# Reading a minibinder's interface with a bacterial PAC domain protein

The starting design is a 67-residue helical minibinder that lays its second helix across a bacterial PAC domain-containing protein. Every effect described here comes from computed structures and their ranking, with no experiment to confirm it.

Target sequence: MDILSSVMSMKLDLYGQMDTQDPDTGAIKKEWNYIDTIYCSAKGLISNTISARSSDRQLLDNRYKNEQFIQIRTIEKLNMRHKIKNLRNKENKYIWTELDYPTETPTVFEIVGVTPITDPFGTIIGYNSTAKRSENQEIGI

Starting design: QSPIDIAKDMYKEFKKSGDKELKEILLKFVRGLLLKLEFDNEDNPDDPEYQKQLRMLDEMYYEVKNQ

Modelled complex:
Amino acid sequence: MDILSSVMSMKLDLYGQMDTQDPDTGAIKKEWNYIDTIYCSAKGLISNTISARSSDRQLLDNRYKNEQFIQIRTIEKLNMRHKIKNLRNKENKYIWTELDYPTETPTVFEIVGVTPITDPFGTIIGYNSTAKRSENQEIGI
Amino acid sequence: QSPIDIAKDMYKEFKKSGDKELKEILLKFVRGLLLKLEFDNEDNPDDPEYQKQLRMLDEMYYEVKNQ
Repeated sequence: MDILSSVMSMKLDLYGQMDTQDPDTGAIKKEWNYIDTIYCSAKGLISNTISARSSDRQLLDNRYKNEQFIQIRTIEKLNMRHKIKNLRNKENKYIWTELDYPTETPTVFEIVGVTPITDPFGTIIGYNSTAKRSENQEIGI
Repeated sequence: QSPIDIAKDMYKEFKKSGDKELKEILLKFVRGLLLKLEFDNEDNPDDPEYQKQLRMLDEMYYEVKNQ
């Protein structure tokens, strides 16, 4: 049983980058591998007063990327070699998506900052990660 | 049943049993709840109900961790 599902509202798929050596050339190449699905809480970092209530917003999502940064709270420590995908709520509905008409796909984020969260006694209880929209939306480069 | 009520019930059971497996479950649950509460109340950190819940959970975490 996953006790965190009762207190954390969202979950994400965590990907890590691994160095592999091409046996033919000796060159180092980087591959993204699924690591785990973890529970989290996430919300947009940018205090943008643009309301999401306009019908035009759906057509302009890719052009109004003031939501390029999000905050993610986890018990697990993430690092800047991680990407995340499939950020979703308890109903498994994706929260941030990319529209490439007619297809809508979950946004891939890169971790750009990690800050510990402490209790009043200095004990680390979790982490706040700042993530930005990845320039490369395809994992498995 | 609210996540705070769940934490209180687990805390009462831990105080009775001293079960080390329950200790670890309770610590993880309280950490998750603290993270969620801080995230949800980030824009109104002075809310008195939030502050009451935060103090109670912080005290619970400290007491359980040190047993």

Along binder helix 2, Lys28, Phe29 and Lys36 meet a short target helix, while Arg31, Leu34 and Leu35 lie against a patch rich in isoleucine. Further along, binder Phe39 and Glu42 reach the target strands bearing Lys43 and Arg73. Helix 3 rests on the target loop at Pro120 and Phe121.

## 1. What does Leu35Arg do?

Binder Leu35, in helix 2, packs against target Thr74, Ile75, Ile117, Ile125 and Gly126.

Prediction: The candidate ranks worse and has no reliable pose. A charged side chain is probably costly to bury among these isoleucines.

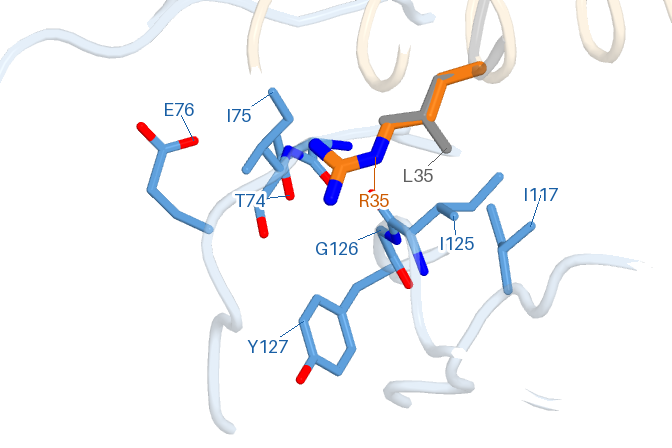
Leu35Arg laid onto the earlier pose near target Ile75, Ile117 and Ile125, with the old side chain gray, the new one orange and target residues blue. Each close-up shows one of several predicted models, with close polar atoms joined by dashes; a bond that most other predictions lack is treated as absent in the text.

## 2. How does Phe29Arg + Glu42Leu fare?

Binder Phe29 covers target Ile3 and Val7. Glu42, in the loop after helix 2, forms salt bridges with target Lys43 and Arg73.

Prediction: The pair is deleterious, and its placement is uncertain. Losing either the nonpolar cover or the charge pairing could be responsible.

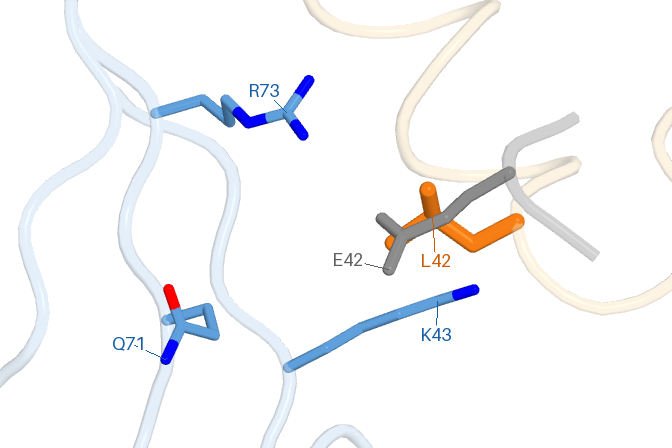
Glu42Leu beside target Lys43, Gln71 and Arg73.

## 3. What comes of Asp58Leu?

Binder Asp58, in helix 3, leans on target Pro120.

Prediction: The edit is neutral and is not kept. Leucine might seem a natural partner for a proline ring, but no dependable pose shows whether they meet.

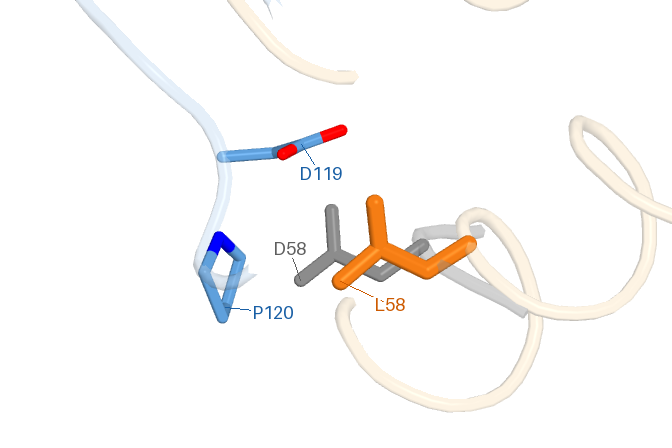
Asp58Leu near target Asp119 and Pro120.

## 4. Does Glu42Asp matter?

This edit shortens the binder acid that pairs with target Lys43 and Arg73 by one carbon.

Prediction: The ranking is about the same, so glutamate stays. Keeping the charge may be enough, although the new contacts are unresolved.

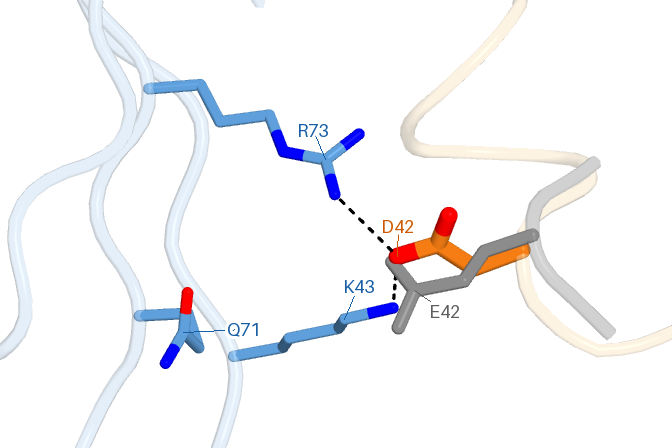
Glu42Asp with target Lys43, Gln71 and Arg73.

## 5. What is the effect of Arg31Trp?

Binder Arg31 lies along target Ile75 and Ile125 and hydrogen bonds to the Ile125 backbone.

Prediction: Tryptophan is computed to be unfavorable, with no settled binding mode. Arginine offers a flexible nonpolar stem and a polar tip, a combination that a rigid ring probably struggles to copy.

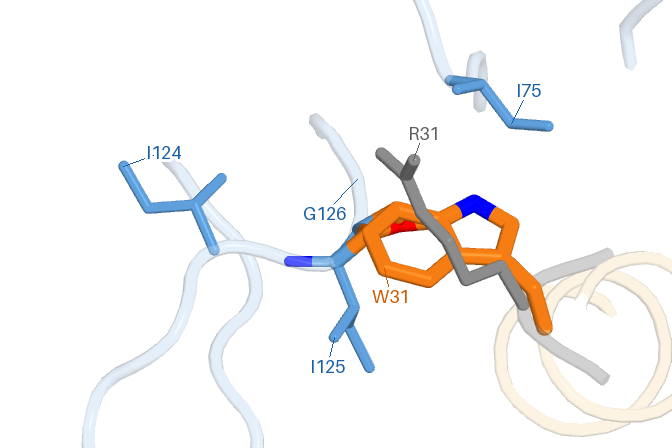
Arg31Trp near target Ile75, Ile124 and Ile125.

## 6. Where does Pro3Leu + Ile25Met rank?

Binder Pro3, in helix 1, grazes target Ser6 and Val7. Ile25, in helix 2, just reaches target Ile3.

Prediction: It ranks about level with the start and is set aside. The pose is uncertain, but such marginal contacts plausibly matter little.

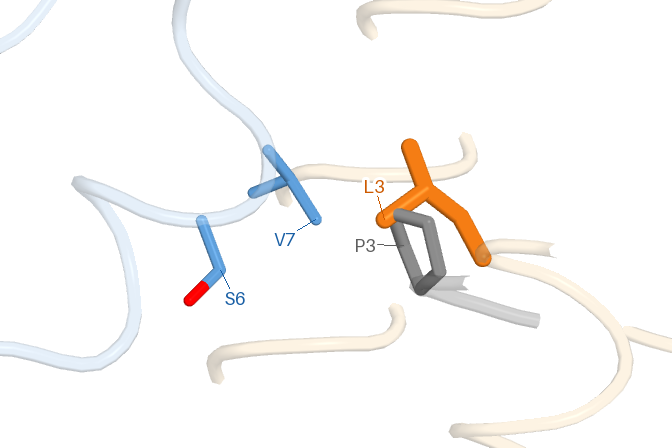
Pro3Leu next to target Ser6 and Val7.

## 7. What happens with Leu35Pro?

Proline replaces the binder leucine nestled among target Ile75, Ile117 and Ile125.

Prediction: The edit destabilizes the modelled complex, leaving no trustworthy pose. Proline has less reach and tends to disrupt helices. Like arginine, it probably cannot reproduce leucine's nonpolar fit.

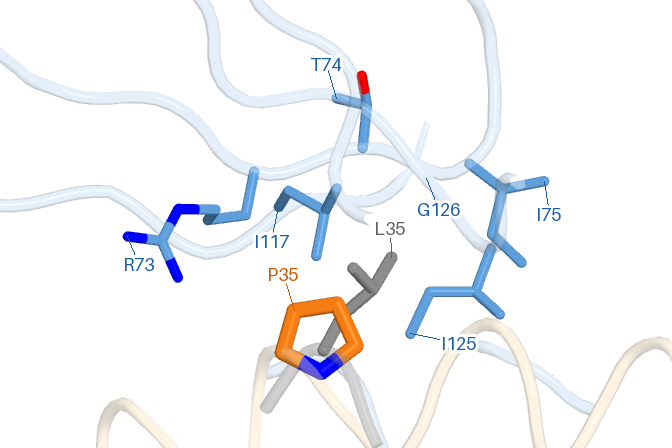
Leu35Pro overlaid on the earlier pose, with target Thr74, Ile75, Ile117 and Ile125.

## 8. How does Lys28Glu + Gly32Leu compare?

Binder Lys28 rests against target Ile3 and Leu4. One turn along, Gly32 lightly brushes target Leu4, Val7, Met8 and Ile75.

Prediction: This candidate ranks worse and cannot be placed reliably. Glutamate may be repelled by target Asp2 and Glu76, or leucine may crowd a close approach that glycine allows.

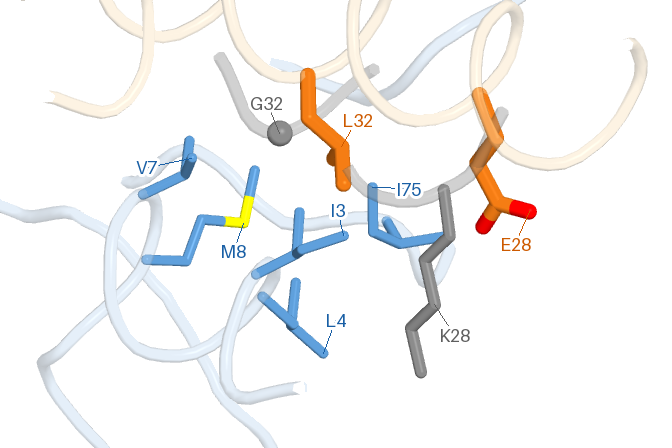
Lys28Glu and Gly32Leu near target Ile3, Leu4, Val7, Met8 and Ile75.

## 9. What does Phe39Met change?

Near the end of helix 2, binder Phe39 packs against target Ser41, Ala42, Lys43, Gln71 and Arg73, with a backbone hydrogen bond to Lys43.

Prediction: Methionine is beneficial, and this candidate becomes the current lead. It keeps the same packing partners, and binder Asp43 gains a salt bridge with target Lys43, although the backbone bond and binder Leu35's contact with target Ile125 are lost. A flexible, unbranched side chain may settle more easily against these strands.

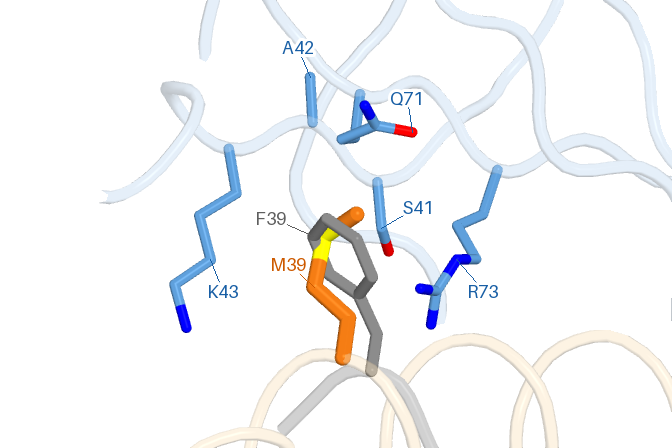
Phe39Met against target Ser41, Ala42, Lys43, Gln71 and Arg73.

## 10. What follows from Arg31Tyr + Lys36Tyr?

In the current lead, binder Arg31 still contacts target Ile75 and Ile125, while Lys36 touches target Ser9.

Prediction: The pair is strongly deleterious, and no clear pose emerges. That echoes the tryptophan result at position 31, but Lys36Tyr may share the responsibility.

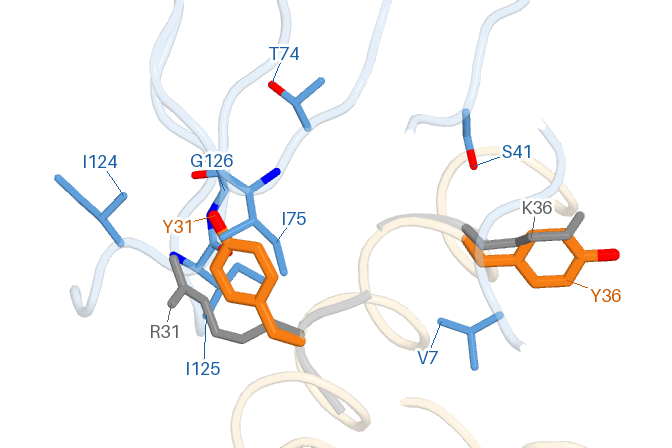
Arg31Tyr and Lys36Tyr laid onto the earlier pose, near target Val7, Ser41, Ile75 and Ile125.

## 11. Does Lys65Arg make a difference?

Binder Lys65, late in helix 3, makes only glancing contact with target Thr123.

Prediction: Arginine stabilizes the modelled complex and joins the current lead. It packs against and hydrogen bonds to Thr123 and forms a salt bridge with target Asp119, while binder Leu35 regains target Ile125. The charge is unchanged, so arginine's reach and broader hydrogen-bonding tip probably explain the gain.

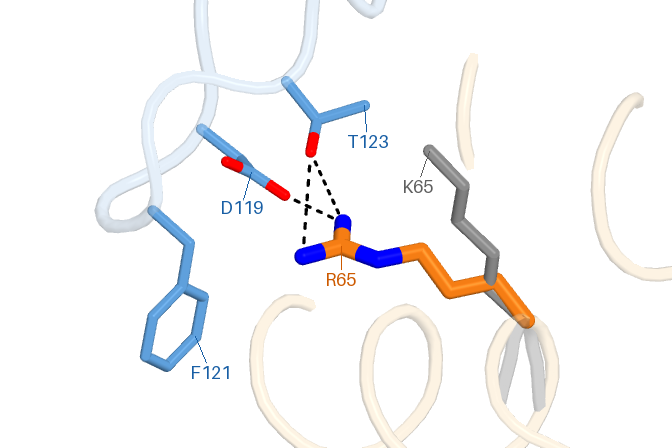
Lys65Arg with target Asp119, Phe121 and Thr123.

## 12. What does Pro3Thr do?

Binder Pro3 sits at the fringe of the interface, by target Ser6 and Val7.

Prediction: The edit is neutral and is left behind. Threonine does pack against Val7, a reminder that an added contact need not improve a design.

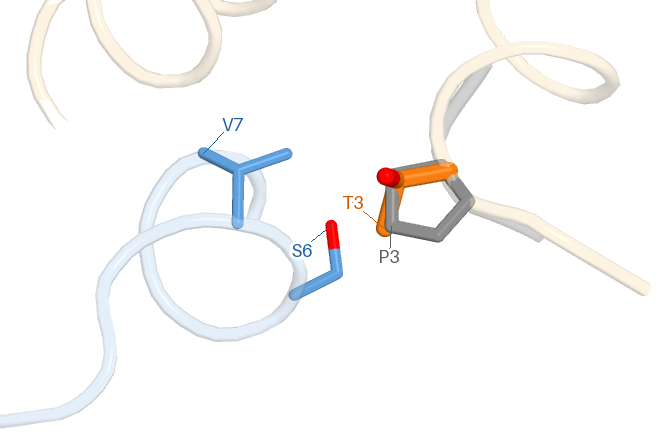
Pro3Thr beside target Ser6 and Val7.

## 13. How does Lys28Arg + Glu38Ser fare?

Binder Lys28 lies on target Ile3 and Leu4. Glu38, also in helix 2, only skims target Arg73 and Ile117.

Prediction: The candidate ranks better, and both edits enter the current lead. Arg28 keeps its packing and adds salt bridges to target Asp2 and Glu76. Ser38 hydrogen bonds to target Arg73, including a backbone bond, and binder Leu35 trades target Ile125 for Met8. Either set of new polar contacts could account for the gain.

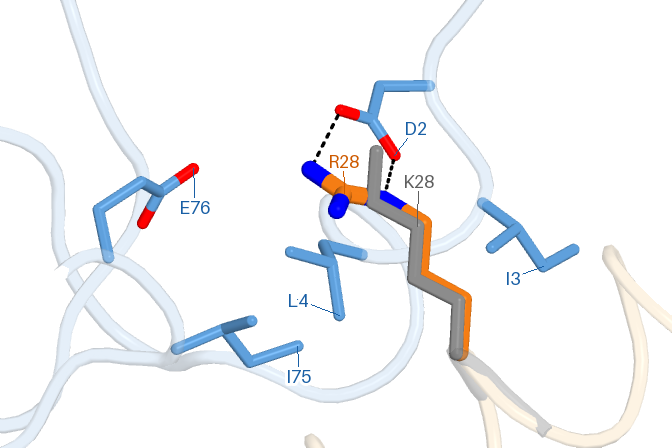
Lys28Arg among target Asp2, Ile3, Leu4, Ile75 and Glu76.

## 14. What comes of Met39Lys?

Binder Met39 lies against the target strands that carry Lys43 and Arg73.

Prediction: Lysine is computed to be highly unfavorable, and its pose is unresolved. It resembles methionine in shape, so bringing a positive charge beside two basic residues is the likely problem.

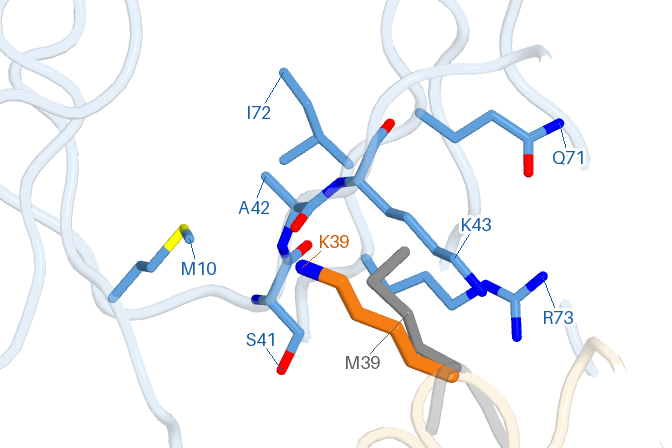
Met39Lys superposed on the earlier pose, near target Lys43, Gln71 and Arg73.

## 15. Where does Met39Leu + Tyr62Met rank?

Binder Met39 spans target Ser41, Ala42, Lys43, Gln71 and Arg73. Tyr62, in helix 3, packs against target Phe121.

Prediction: It ranks far worse than the current lead. Leu39 misses Gln71, and binder Ser38 loses its backbone bond to Arg73. Met62 touches both target Pro120 and Phe121 but gives up the aromatic pairing. Leucine's branching or the missing ring could each contribute.

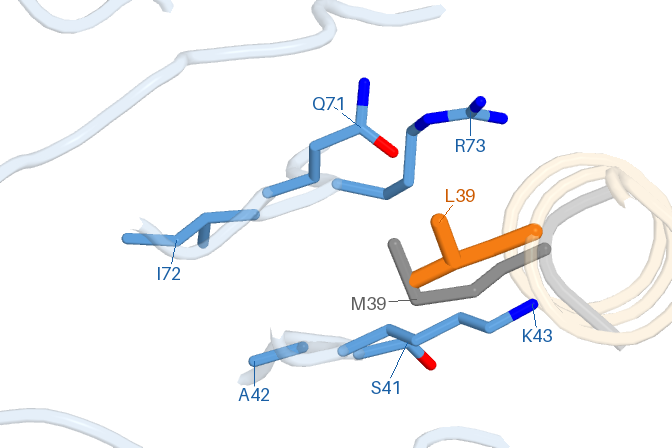
Met39Leu with target Ser41, Ala42, Lys43, Gln71 and Arg73.

## 16. What is the effect of Asp58Asn?

An amide replaces the binder acid that rests on target Pro120.

Prediction: The edit is deleterious, although asparagine keeps that contact. The contacts do not explain this, and lost charge is an incomplete answer, since leucine was neutral here in the starting design.

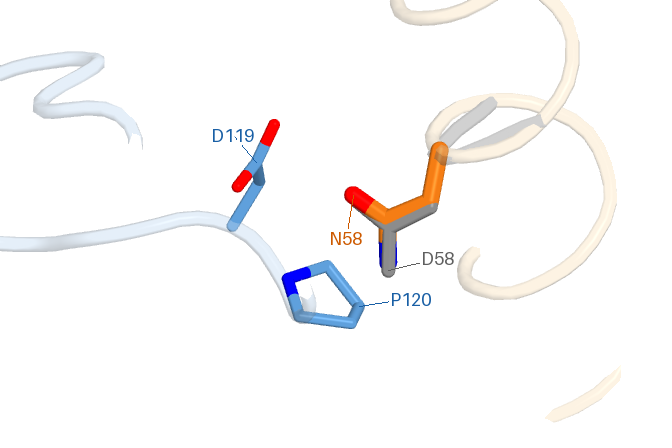
Asp58Asn beside target Asp119 and Pro120.

## 17. Does Val30Ile + Glu59Gln matter?

Neither binder Val30, in helix 2, nor Glu59, in helix 3, is in consistent contact with the target.

Prediction: The pair is neutral and is not adopted. Both new side chains also stay clear of the target, which probably explains the unchanged ranking.

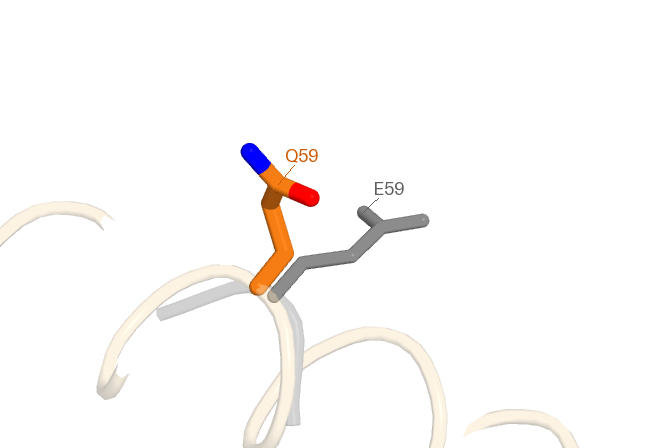
Glu59Gln, with no target residue close enough to draw.

## The final design

The best design is candidate 13, carrying Lys28Arg + Glu38Ser + Phe39Met + Lys65Arg. It ranks far better than the start, and its interface is predicted with confidence. In this model, binder Arg65 holds target Thr123, but the salt bridge to Asp119 no longer appears.

Final sequence: QSPIDIAKDMYKEFKKSGDKELKEILLRFVRGLLLKLSMDNEDNPDDPEYQKQLRMLDEMYYEVRNQ

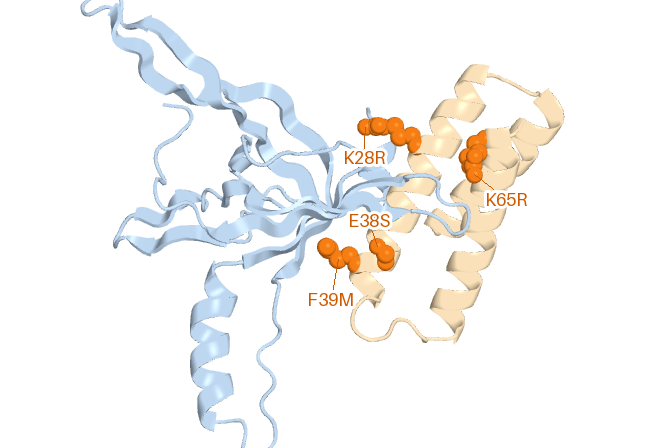
The whole final complex, with the target pale blue, the binder pale orange and the side chains that differ from the start as orange spheres.

## What this target wants

The predictions favor a nonpolar center on binder helix 2: leucine at 35 against target Ile75 and Ile117, and flexible, uncharged methionine at 39 beside target Lys43 and Arg73. Binder Phe29 covers the target helix, while Leu34 and Tyr61 meet target Ile125 and Tyr62 meets target Phe121.

Around that center, they favor side chains that both pack and make polar bonds: arginine at binder 31 for the target's Ile125 backbone, and at 65 for target Thr123. Arginine at 28, facing target Asp2 and Glu76, and serine at 38, facing target Arg73, are supported as a pair. Acids at binder 42 and 43 complement the basic strands.

The predictions disfavor arginine or proline at binder 35, lysine at 39, tryptophan at 31 and asparagine at 58. Paired edits also counsel caution over a charge at 29, an acid at 28, bulk at 32, tyrosine at 31 or 36, leucine at 39 or 42 and methionine at 62, though none of these was tested alone.